Side-chain replacements in a minibinder against an HPt domain

The starting design is a helical minibinder of 93 residues, modelled against an HPt domain-containing protein from Alphaproteobacteria.

Target sequence: MKVRLSLNQRYGVYLENDPMPHHPSPIDHTHLDNFTGGDKALQDEVIDIFIKNAPNYFAALETSSPQDWRTALHRLKGAARSIGAKPLALLAQTAEKAEPKDYEAHRCALRQEIARLKSTIAR

Starting binder sequence: SEEEFRQRVIKQTKEAQALGEELLKMALEITKRRGEPAEGLRAIKHILKVLQEILDIVQNDPEVDLEEAEGAVKTRGDFLEVLKEWLKEEEKK

Folding the sequences together gives this model.
Amino acid sequence: MKVRLSLNQRYGVYLENDPMPHHPSPIDHTHLDNFTGGDKALQDEVIDIFIKNAPNYFAALETSSPQDWRTALHRLKGAARSIGAKPLALLAQTAEKAEPKDYEAHRCALRQEIARLKSTIAR
Amino acid sequence: SEEEFRQRVIKQTKEAQALGEELLKMALEITKRRGEPAEGLRAIKHILKVLQEILDIVQNDPEVDLEEAEGAVKTRGDFLEVLKEWLKEEEKK
């Protein structure tokens, strides 16, 4: 039996080796439209700044300290929510509660979602 | 009461404005030092314009939806906190 997707839907984690049957957009553009008053150039600028800062979030996740881990994930969650990156925010929220033995699995899931976000908005 | 709620929204808006003005000053200093616009400068200016529009409406329109105004202010305040972290990273470079 494949890993049950429904066990992880509550936490926003999908089976890494299977395509998800419901694949939400990496970014909620309705959120960005409402926030920016429809200014597309401003939306692009905000997304670009987030992408430029993504390495800093991942550098902070290279830790074995639960306190540093939770702080880094809380920051990533807040940034993701601000740009409407709701799947990423859910992954960060789930990872925030993880035990150290699971940190690498969560780093992997977060890297995959960031890559998905980048490829969707690549120019 | 409605008047107490109105005063609370006014206070929250002014607090968000103060944060936005702090960030604007920081972004302008980065811009001056680097000779090119700091990242987020346009976003900060946009947010400050919207906050002032909200403040004006909350102070002068007795029919304003205070719950909606509070939500709009909170959303922008949360984003300003995120922008603060991004500007601090840019300042280091």
């Amino acid at each position: 039996m494949k890993v049950r997707l429904s066990l992880n839907q509550r936490y926003g984690v999908y089976l890494e080796n299977d395509p998800m049957p419901h694949h939400p957009s990496p970014i909620d553009h309705t959120h960005l439209d409402n926030f920016t008053g429809g200014d597309k150039a401003l939306q692009d600028e905000v997304i670009d700044i987030f992408i430029k800062n993504a390495p800093n979030y991942f550098a902070a996740l290279e830790t074995s300290s639960p306190q540093d881990w939770r702080t880094a994930l809380h920051r990533l969650k807040g940034a993701a929510r601000s740009i409407g990156a709701k799947p990423l925010a859910l992954l960060a929220q789930t990872a925030e509660k993880a035990e150290p033995k699971d940190y690498e699995a969560h780093r992997c899931a977060l890297r995959q979602e960031i890559a998905r976000l980048k490829s969707t908005i690549a120019r | 009461s409605e008047e107490e709620f109105r005063q609370r929204v006014i206070k929250q808006t002014k607090e968000a404005q103060a944060l936005g003005e702090e960030l604007l000053k920081m972004a302008l200093e980065i811009t001056k030092r680097r000779g090119e616009p700091a990242e987020g400068l346009r976003a900060i200016k946009h947010i400050l314009k919207v906050l002032q529009e909200i403040l004006d409406i909350v102070q002068n329109d007795p029919e304003v939806d205070l719950e909606e105004a509070e939500g709009a202010v909170k959303t922008r305040g949360d984003f300003l906190e995120v922008l603060k972290e991004w500007l601090k990273e840019e300042e280091k470079k």

The binder sits on the target through its second and third helices and the loop before the second. Its Ile47, Thr75, Arg76 and Phe79 gather around target Phe35, while its Trp86 lies against target Ile49, Phe50 and Asn53. Binder Glu39, Arg42 and Glu85 add salt bridges.

All structures and binding outcomes here come from computation, with no laboratory measurement behind them. Each candidate is made from, and compared with, the best design so far, called the template. Replacements are always in the binder.

What does V82F, in the third helix, do?

Result: The modelled interaction gets stronger, and this candidate becomes the template. Val82 touches only target Ala79, whereas the ring also reaches Ile49, Phe50, Asn53 and Tyr57. Covering this largely nonpolar patch probably outweighs the losses nearby, where binder Trp86 leaves target Phe50 and Tyr57 and binder Glu85 loses its salt bridge.

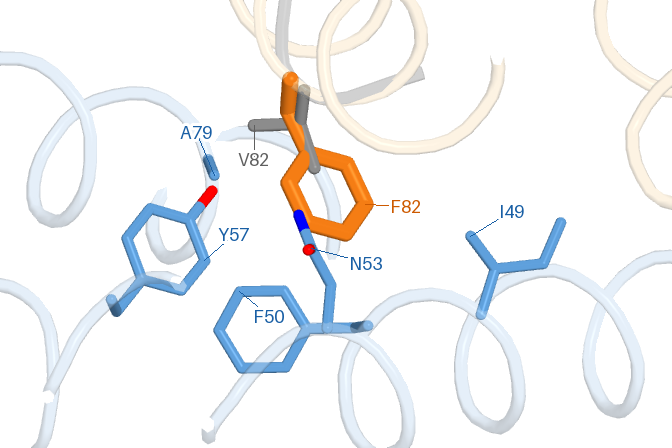
V82F beside target Ile49, Phe50, Asn53, Tyr57 and Ala79, with the old side chain gray, the new one orange and target residues blue, as in all close-ups. Throughout, dashed lines are the polar contacts of just the one model drawn; a bond that most other predictions lack is treated as absent in the text.

How does G40R fare in the loop before the second helix?

Result: The modelled interaction gets much weaker. Gly40 makes a backbone hydrogen bond to target Glu45, and with arginine the binder cannot be placed reliably. The loop may need glycine's small size or backbone freedom.

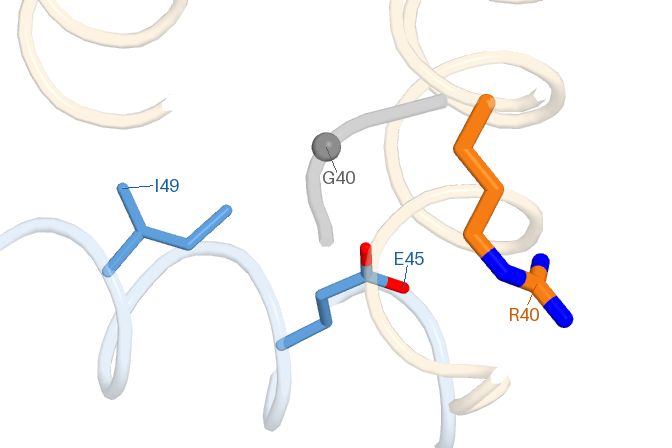
G40R, overlaid on the template's pose, with target Glu45 and Ile49.

What happens when E39N, E53I and L83A come together?

Result: A far weaker interaction is predicted. Asn39 lacks the glutamate's salt bridge to target Lys52, Ile53 trades a hydrogen bond to target Tyr11 for contact with Val13, and Ala83 no longer reaches target Ile49. Other binder residues also let go of Tyr11. No one replacement can be singled out.

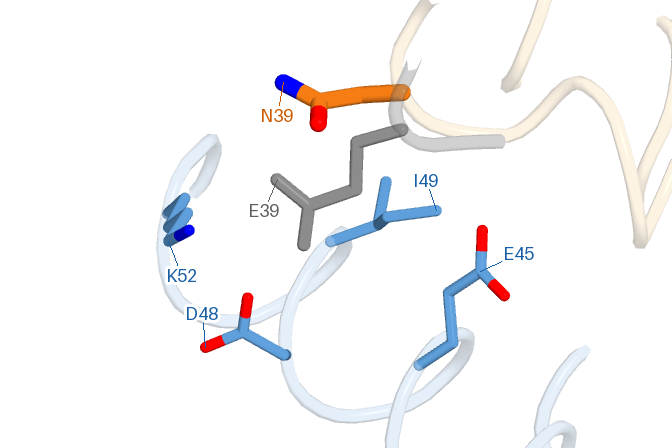
E39N with target Glu45, Asp48, Ile49 and Lys52.

What about L41R in the second helix, with F82L and E85Y in the third?

Result: The modelled interaction weakens sharply. In the template, Leu41 and Glu85 only graze the target, while Phe82 covers the patch around target Phe50. The candidate has no dependable binding arrangement, so its contacts cannot reveal the cause.

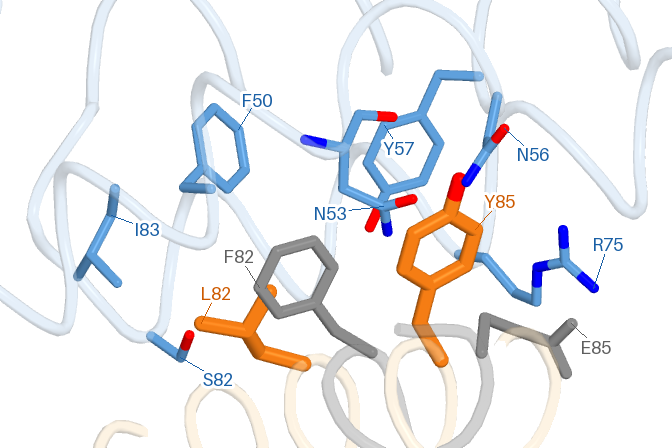
F82L and E85Y, overlaid on the template's pose, with target residues including Phe50, Tyr57 and Arg75.

Does shortening a third-helix acid with E85D matter?

Result: The modelled interaction is essentially unchanged, so the template stays. Glu85 only brushes target Arg75, whereas aspartate forms a salt bridge with it and a hydrogen bond to target Tyr57. Polar bonds at an interface's edge compete with water, which may be why they add nothing.

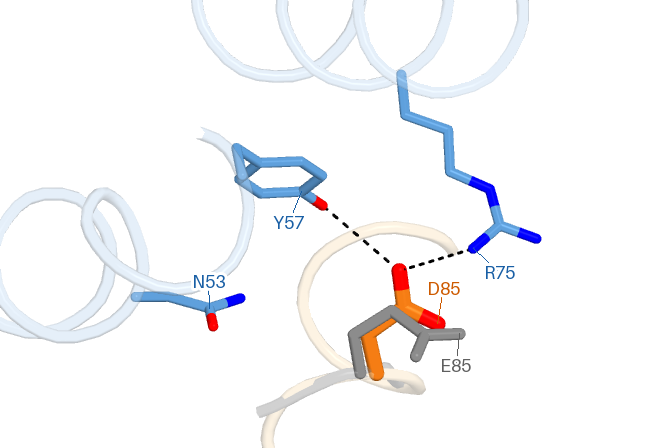
E85D with target Asn53, Tyr57 and Arg75.

What follows from H46F in the second helix?

Result: Predicted strength holds steady, and the template keeps His46. Both rings rest against target Thr36 and Leu42. Phenylalanine gives up a hydrogen bond to the backbone of target Phe35 and picks up contact with Gly37, apparently an even trade.

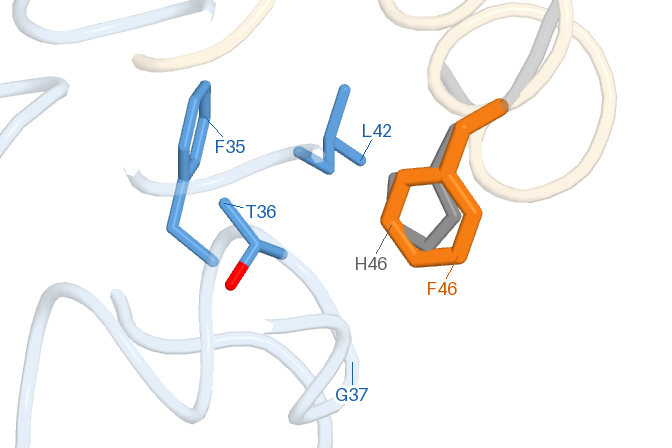
H46F with target Phe35, Thr36, Gly37 and Leu42.

How does the third helix respond to R76T?

Result: The modelled interaction gets weaker. Arg76 lies along target Tyr11 and Phe35 and hydrogen-bonds to the backbone of both, and of Gly12. Threonine keeps only the Phe35 contact, and binder Thr75 loses its hold on target Phe35 and Ser82. Arginine's reach and hydrogen-bond donors seem to suit these backbone groups.

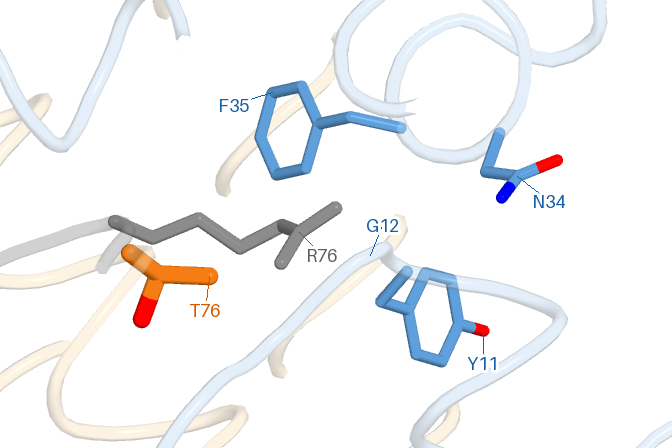
R76T with target Tyr11, Gly12, Asn34 and Phe35.

What comes of D65L in a loop, plus F82V and W86E in the third helix?

Result: The modelled interaction gets stronger, and all three replacements enter the template. Position 65 only skims the target either way. The restored Val82 touches just target Asn53 and Ala79, and Glu86 keeps the tryptophan's contact with target Lys52 but loses Ile49, which binder Phe79 now reaches. Removing two bulky rings may let the helix settle differently, but the contacts do not clearly explain the gain or assign credit.

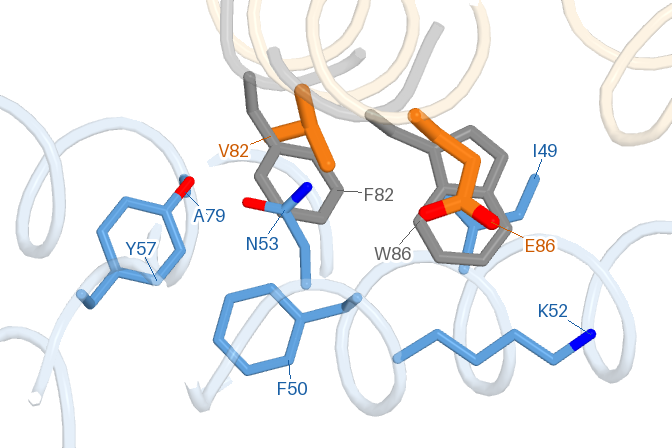
F82V and W86E with target Ile49, Phe50, Lys52, Asn53, Tyr57 and Ala79.

What is the effect of T75Q, in the third helix?

Result: The interaction becomes much weaker in the model. Glutamine keeps threonine's contacts with target Phe35 and Ser82, and even adds a hydrogen bond to the Ser82 backbone. The contacts do not account for the drop, though a longer side chain may fit poorly here.

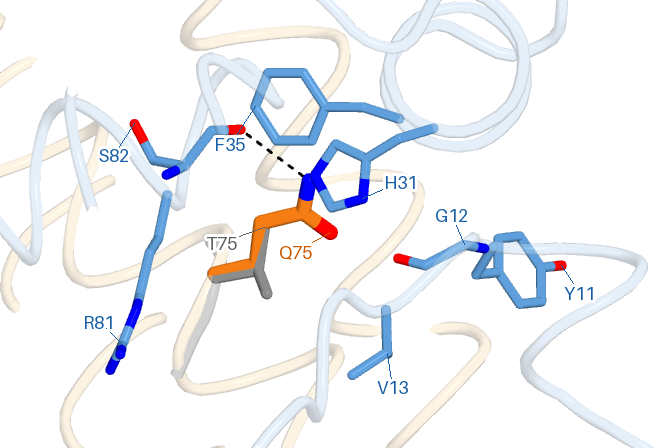
T75Q with target residues including His31, Phe35, Arg81 and Ser82.

And R76V, one position along?

Result: Here the modelled interaction weakens greatly. Valine loses arginine's packing and backbone hydrogen bond at target Tyr11 and hardly reaches Phe35, from which binder Thr75 and Phe79 also separate. As with threonine, a short branched side chain seems unable to span the gap.

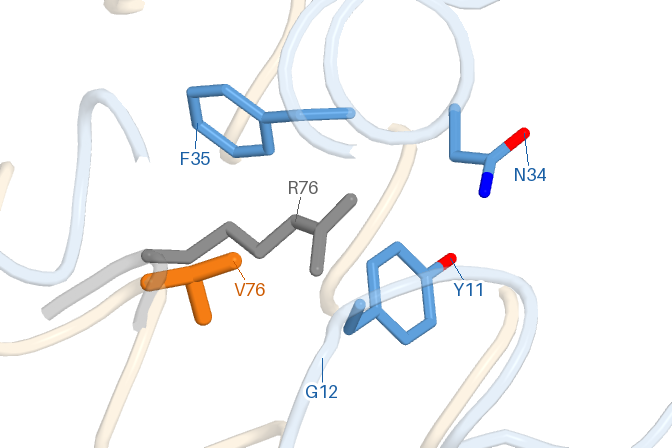
R76V with target Tyr11, Gly12, Asn34 and Phe35.

What does reversing a loop charge with E39R do?

Result: The modelled interaction stays about level, and the template keeps Glu39. Glutamate pairs with target Lys52 but sits near the acidic Glu45. Arginine pairs with target Asp48 but sits near Lys52. On this mixed surface, either charge apparently meets both attraction and repulsion.

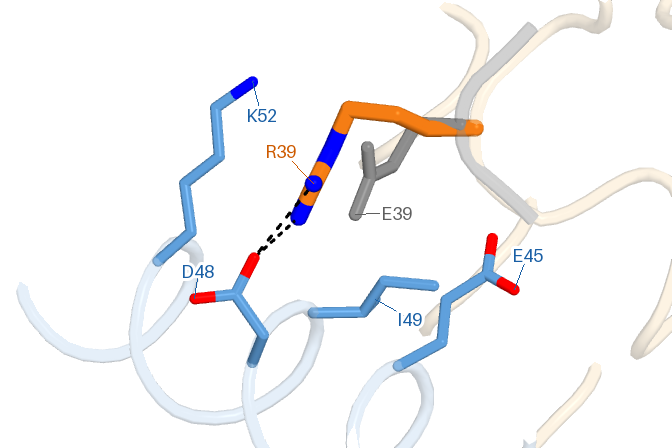
E39R with target Glu45, Asp48, Ile49 and Lys52.

How does I47N play out in the second helix?

Result: Predicted binding is far weaker, and the binder's position becomes uncertain. Ile47 makes only glancing contact with target Phe35, too little to explain this. It may instead support the binder's own fold, a job for which polar asparagine is poorly suited.

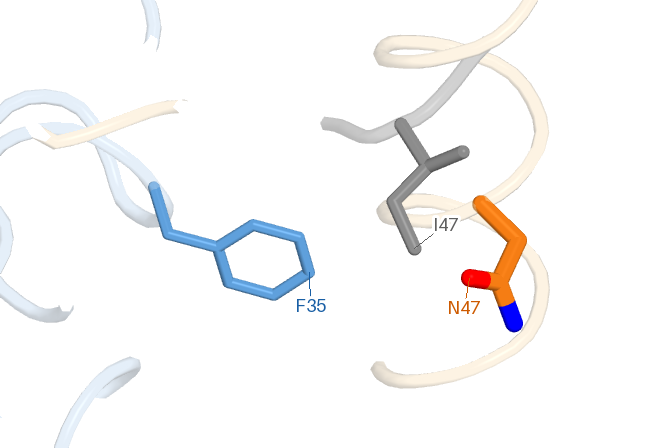
I47N, overlaid on the template's pose, with target Phe35.

What about E86F, late in the third helix?

Result: The modelled interaction gets stronger, and Phe86 joins the template. Glutamate touches only target Lys52, while phenylalanine lies against both Lys52 and Ile49. A nonpolar ring plausibly suits the isoleucine and the lysine's hydrocarbon stem.

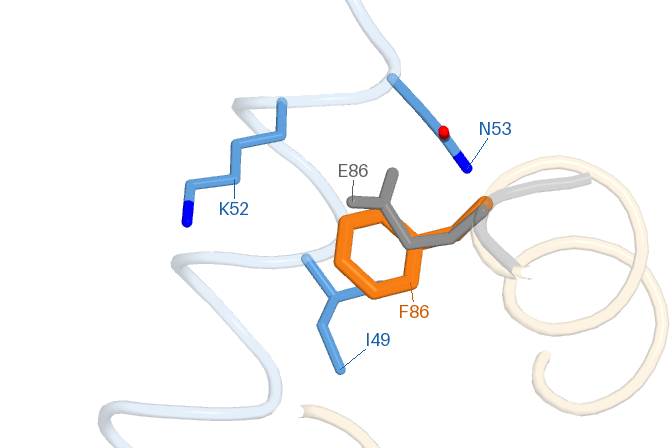
E86F with target Ile49, Lys52 and Asn53.

What happens with I54L in the second helix and F79I and F86Y in the third?

Result: A much weaker modelled interaction follows. Leu54 loses isoleucine's contact with target Tyr11. Phe79 spans target Phe35, Val46, Ile49 and Ile83, but Ile79 retains only Phe35. Tyr86 keeps the same partners as phenylalanine. Lost nonpolar packing is a likely cause, though no replacement is tested alone.

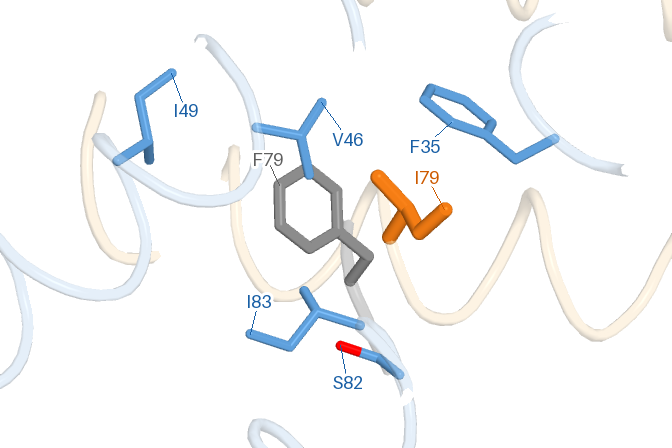
F79I with target Phe35, Val46, Ile49, Ser82 and Ile83.

Does removing a second-helix charge with E53Q matter?

Result: Predicted strength shows no real change, so Glu53 stays. Its hydrogen bond to target Tyr11 gives way to simple contact with glutamine. Binder Val50 and Ile54 leave Tyr11, while Ile47 gains target Phe35. The charge itself appears dispensable.

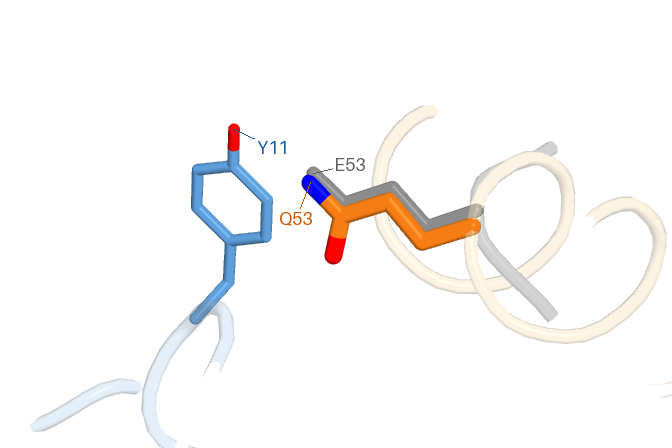
E53Q with target Tyr11.

What does P62W do in the loop before the third helix?

Result: The modelled interaction gets far weaker, with no trustworthy placement of the binder. Pro62 has no lasting target contact, so the effect is presumably indirect. Proline may shape the loop from which binder Asp61 and Glu63 reach target Arg4.

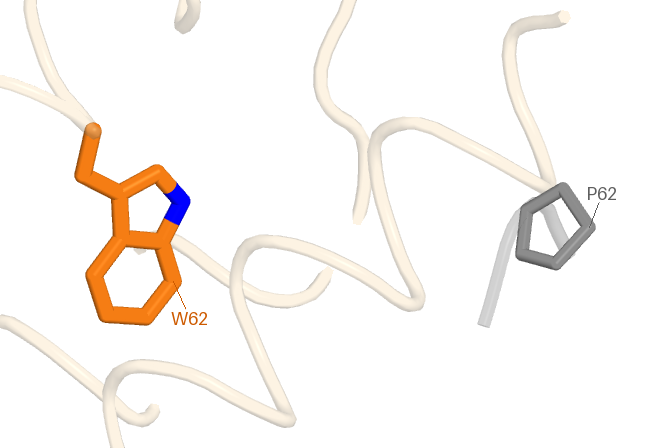
P62W, overlaid on the template's pose, with no target residue near enough to draw.

What about the neutral loop replacement E39Q?

Result: The modelled interaction is much the same, and the template is kept. Glutamine stays against target Glu45 and Ile49, and hydrogen-bonds to Asp48 and Lys52 in place of a repulsion and a salt bridge. Binder Asp61 and Glu63 lose their salt bridges to target Arg4. Again, position 39 seems to need no particular charge.

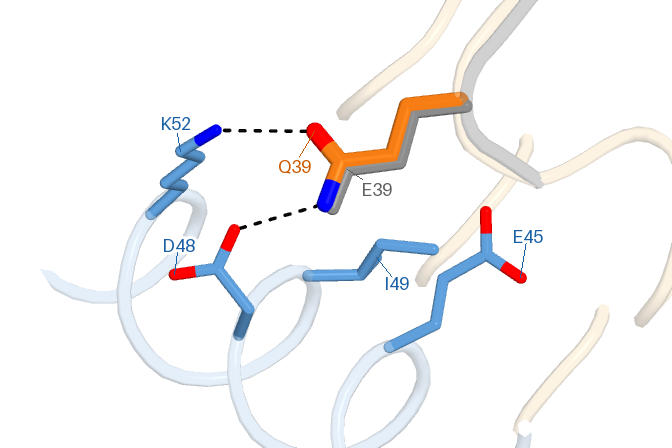
E39Q with target Glu45, Asp48, Ile49 and Lys52.

How do V50A in the second helix and D78M and F79L in the third fare together?

Result: The modelled interaction weakens markedly. Ala50 still touches target Tyr11, and Met78 adds target Ser82 to the aspartate's Gly78 contact. Leu79 keeps target Phe35 and Val46 and gains Ser82, but loses Ile49 and Ile83. Binder Thr75 also loses its contacts. The missing ring is a plausible cause, though it is not isolated.

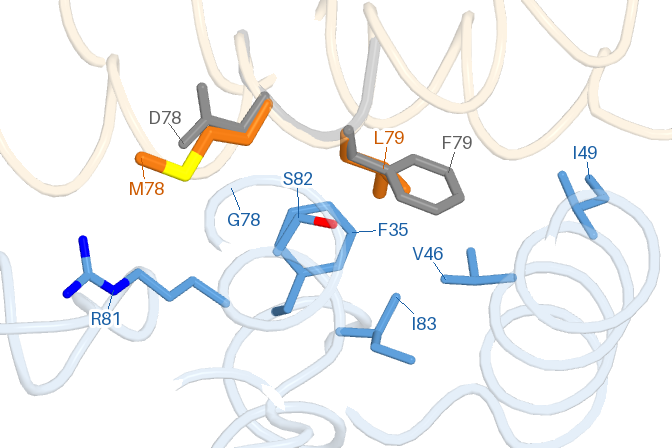
F79L and D78M with target residues including Phe35, Val46, Ile49, Gly78, Ser82 and Ile83.

The best design overall is the template left by E86F. It differs from the start only by D65L and W86F, since position 82 returns to valine. Its predicted interaction is far stronger than the starting design's, and its interface is modelled with confidence.

Final binder sequence: SEEEFRQRVIKQTKEAQALGEELLKMALEITKRRGEPAEGLRAIKHILKVLQEILDIVQNDPEVLLEEAEGAVKTRGDFLEVLKEFLKEEEKK

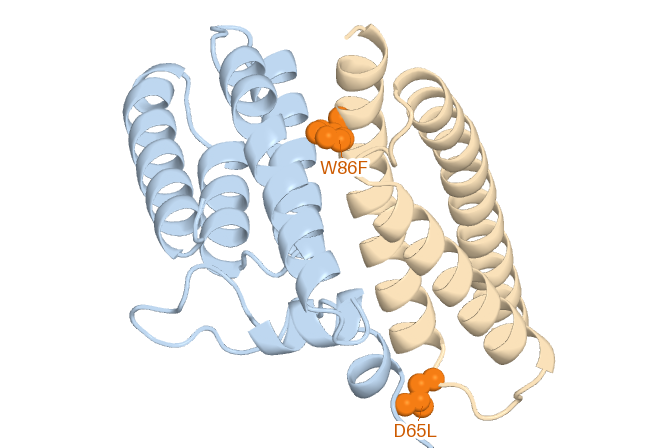
The whole final complex, with the target pale blue, the binder pale orange and side chains that differ from the start as orange spheres.

The predictions favor a binder that covers the target's nonpolar surface at Phe35, Val46, Ile49 and Ile83. Phenylalanine at binder position 79 spans it, and both candidates lacking that ring fare much worse, though each has other replacements. Binder Leu83 and Phe86 add cover over target Ile49, with phenylalanine preferred to glutamate at 86. At 82, a ring helps alongside Trp86, but the best design has valine.

Around target Tyr11 and Phe35, the predictions favor a long, hydrogen-bonding arginine at binder position 76 and a compact threonine at 75, with Val50 and Ile54 resting against Tyr11. They also favor keeping binder Gly40, Ile47 and Pro62, probably for structural reasons. Binder positions 39, 46, 53 and 85 tolerate the single replacements tried, and new salt bridges or hydrogen bonds there bring no predicted gain. The choices to avoid are short branched side chains at 76, glutamine at 75, asparagine at 47 and bulky residues at 40 or 62.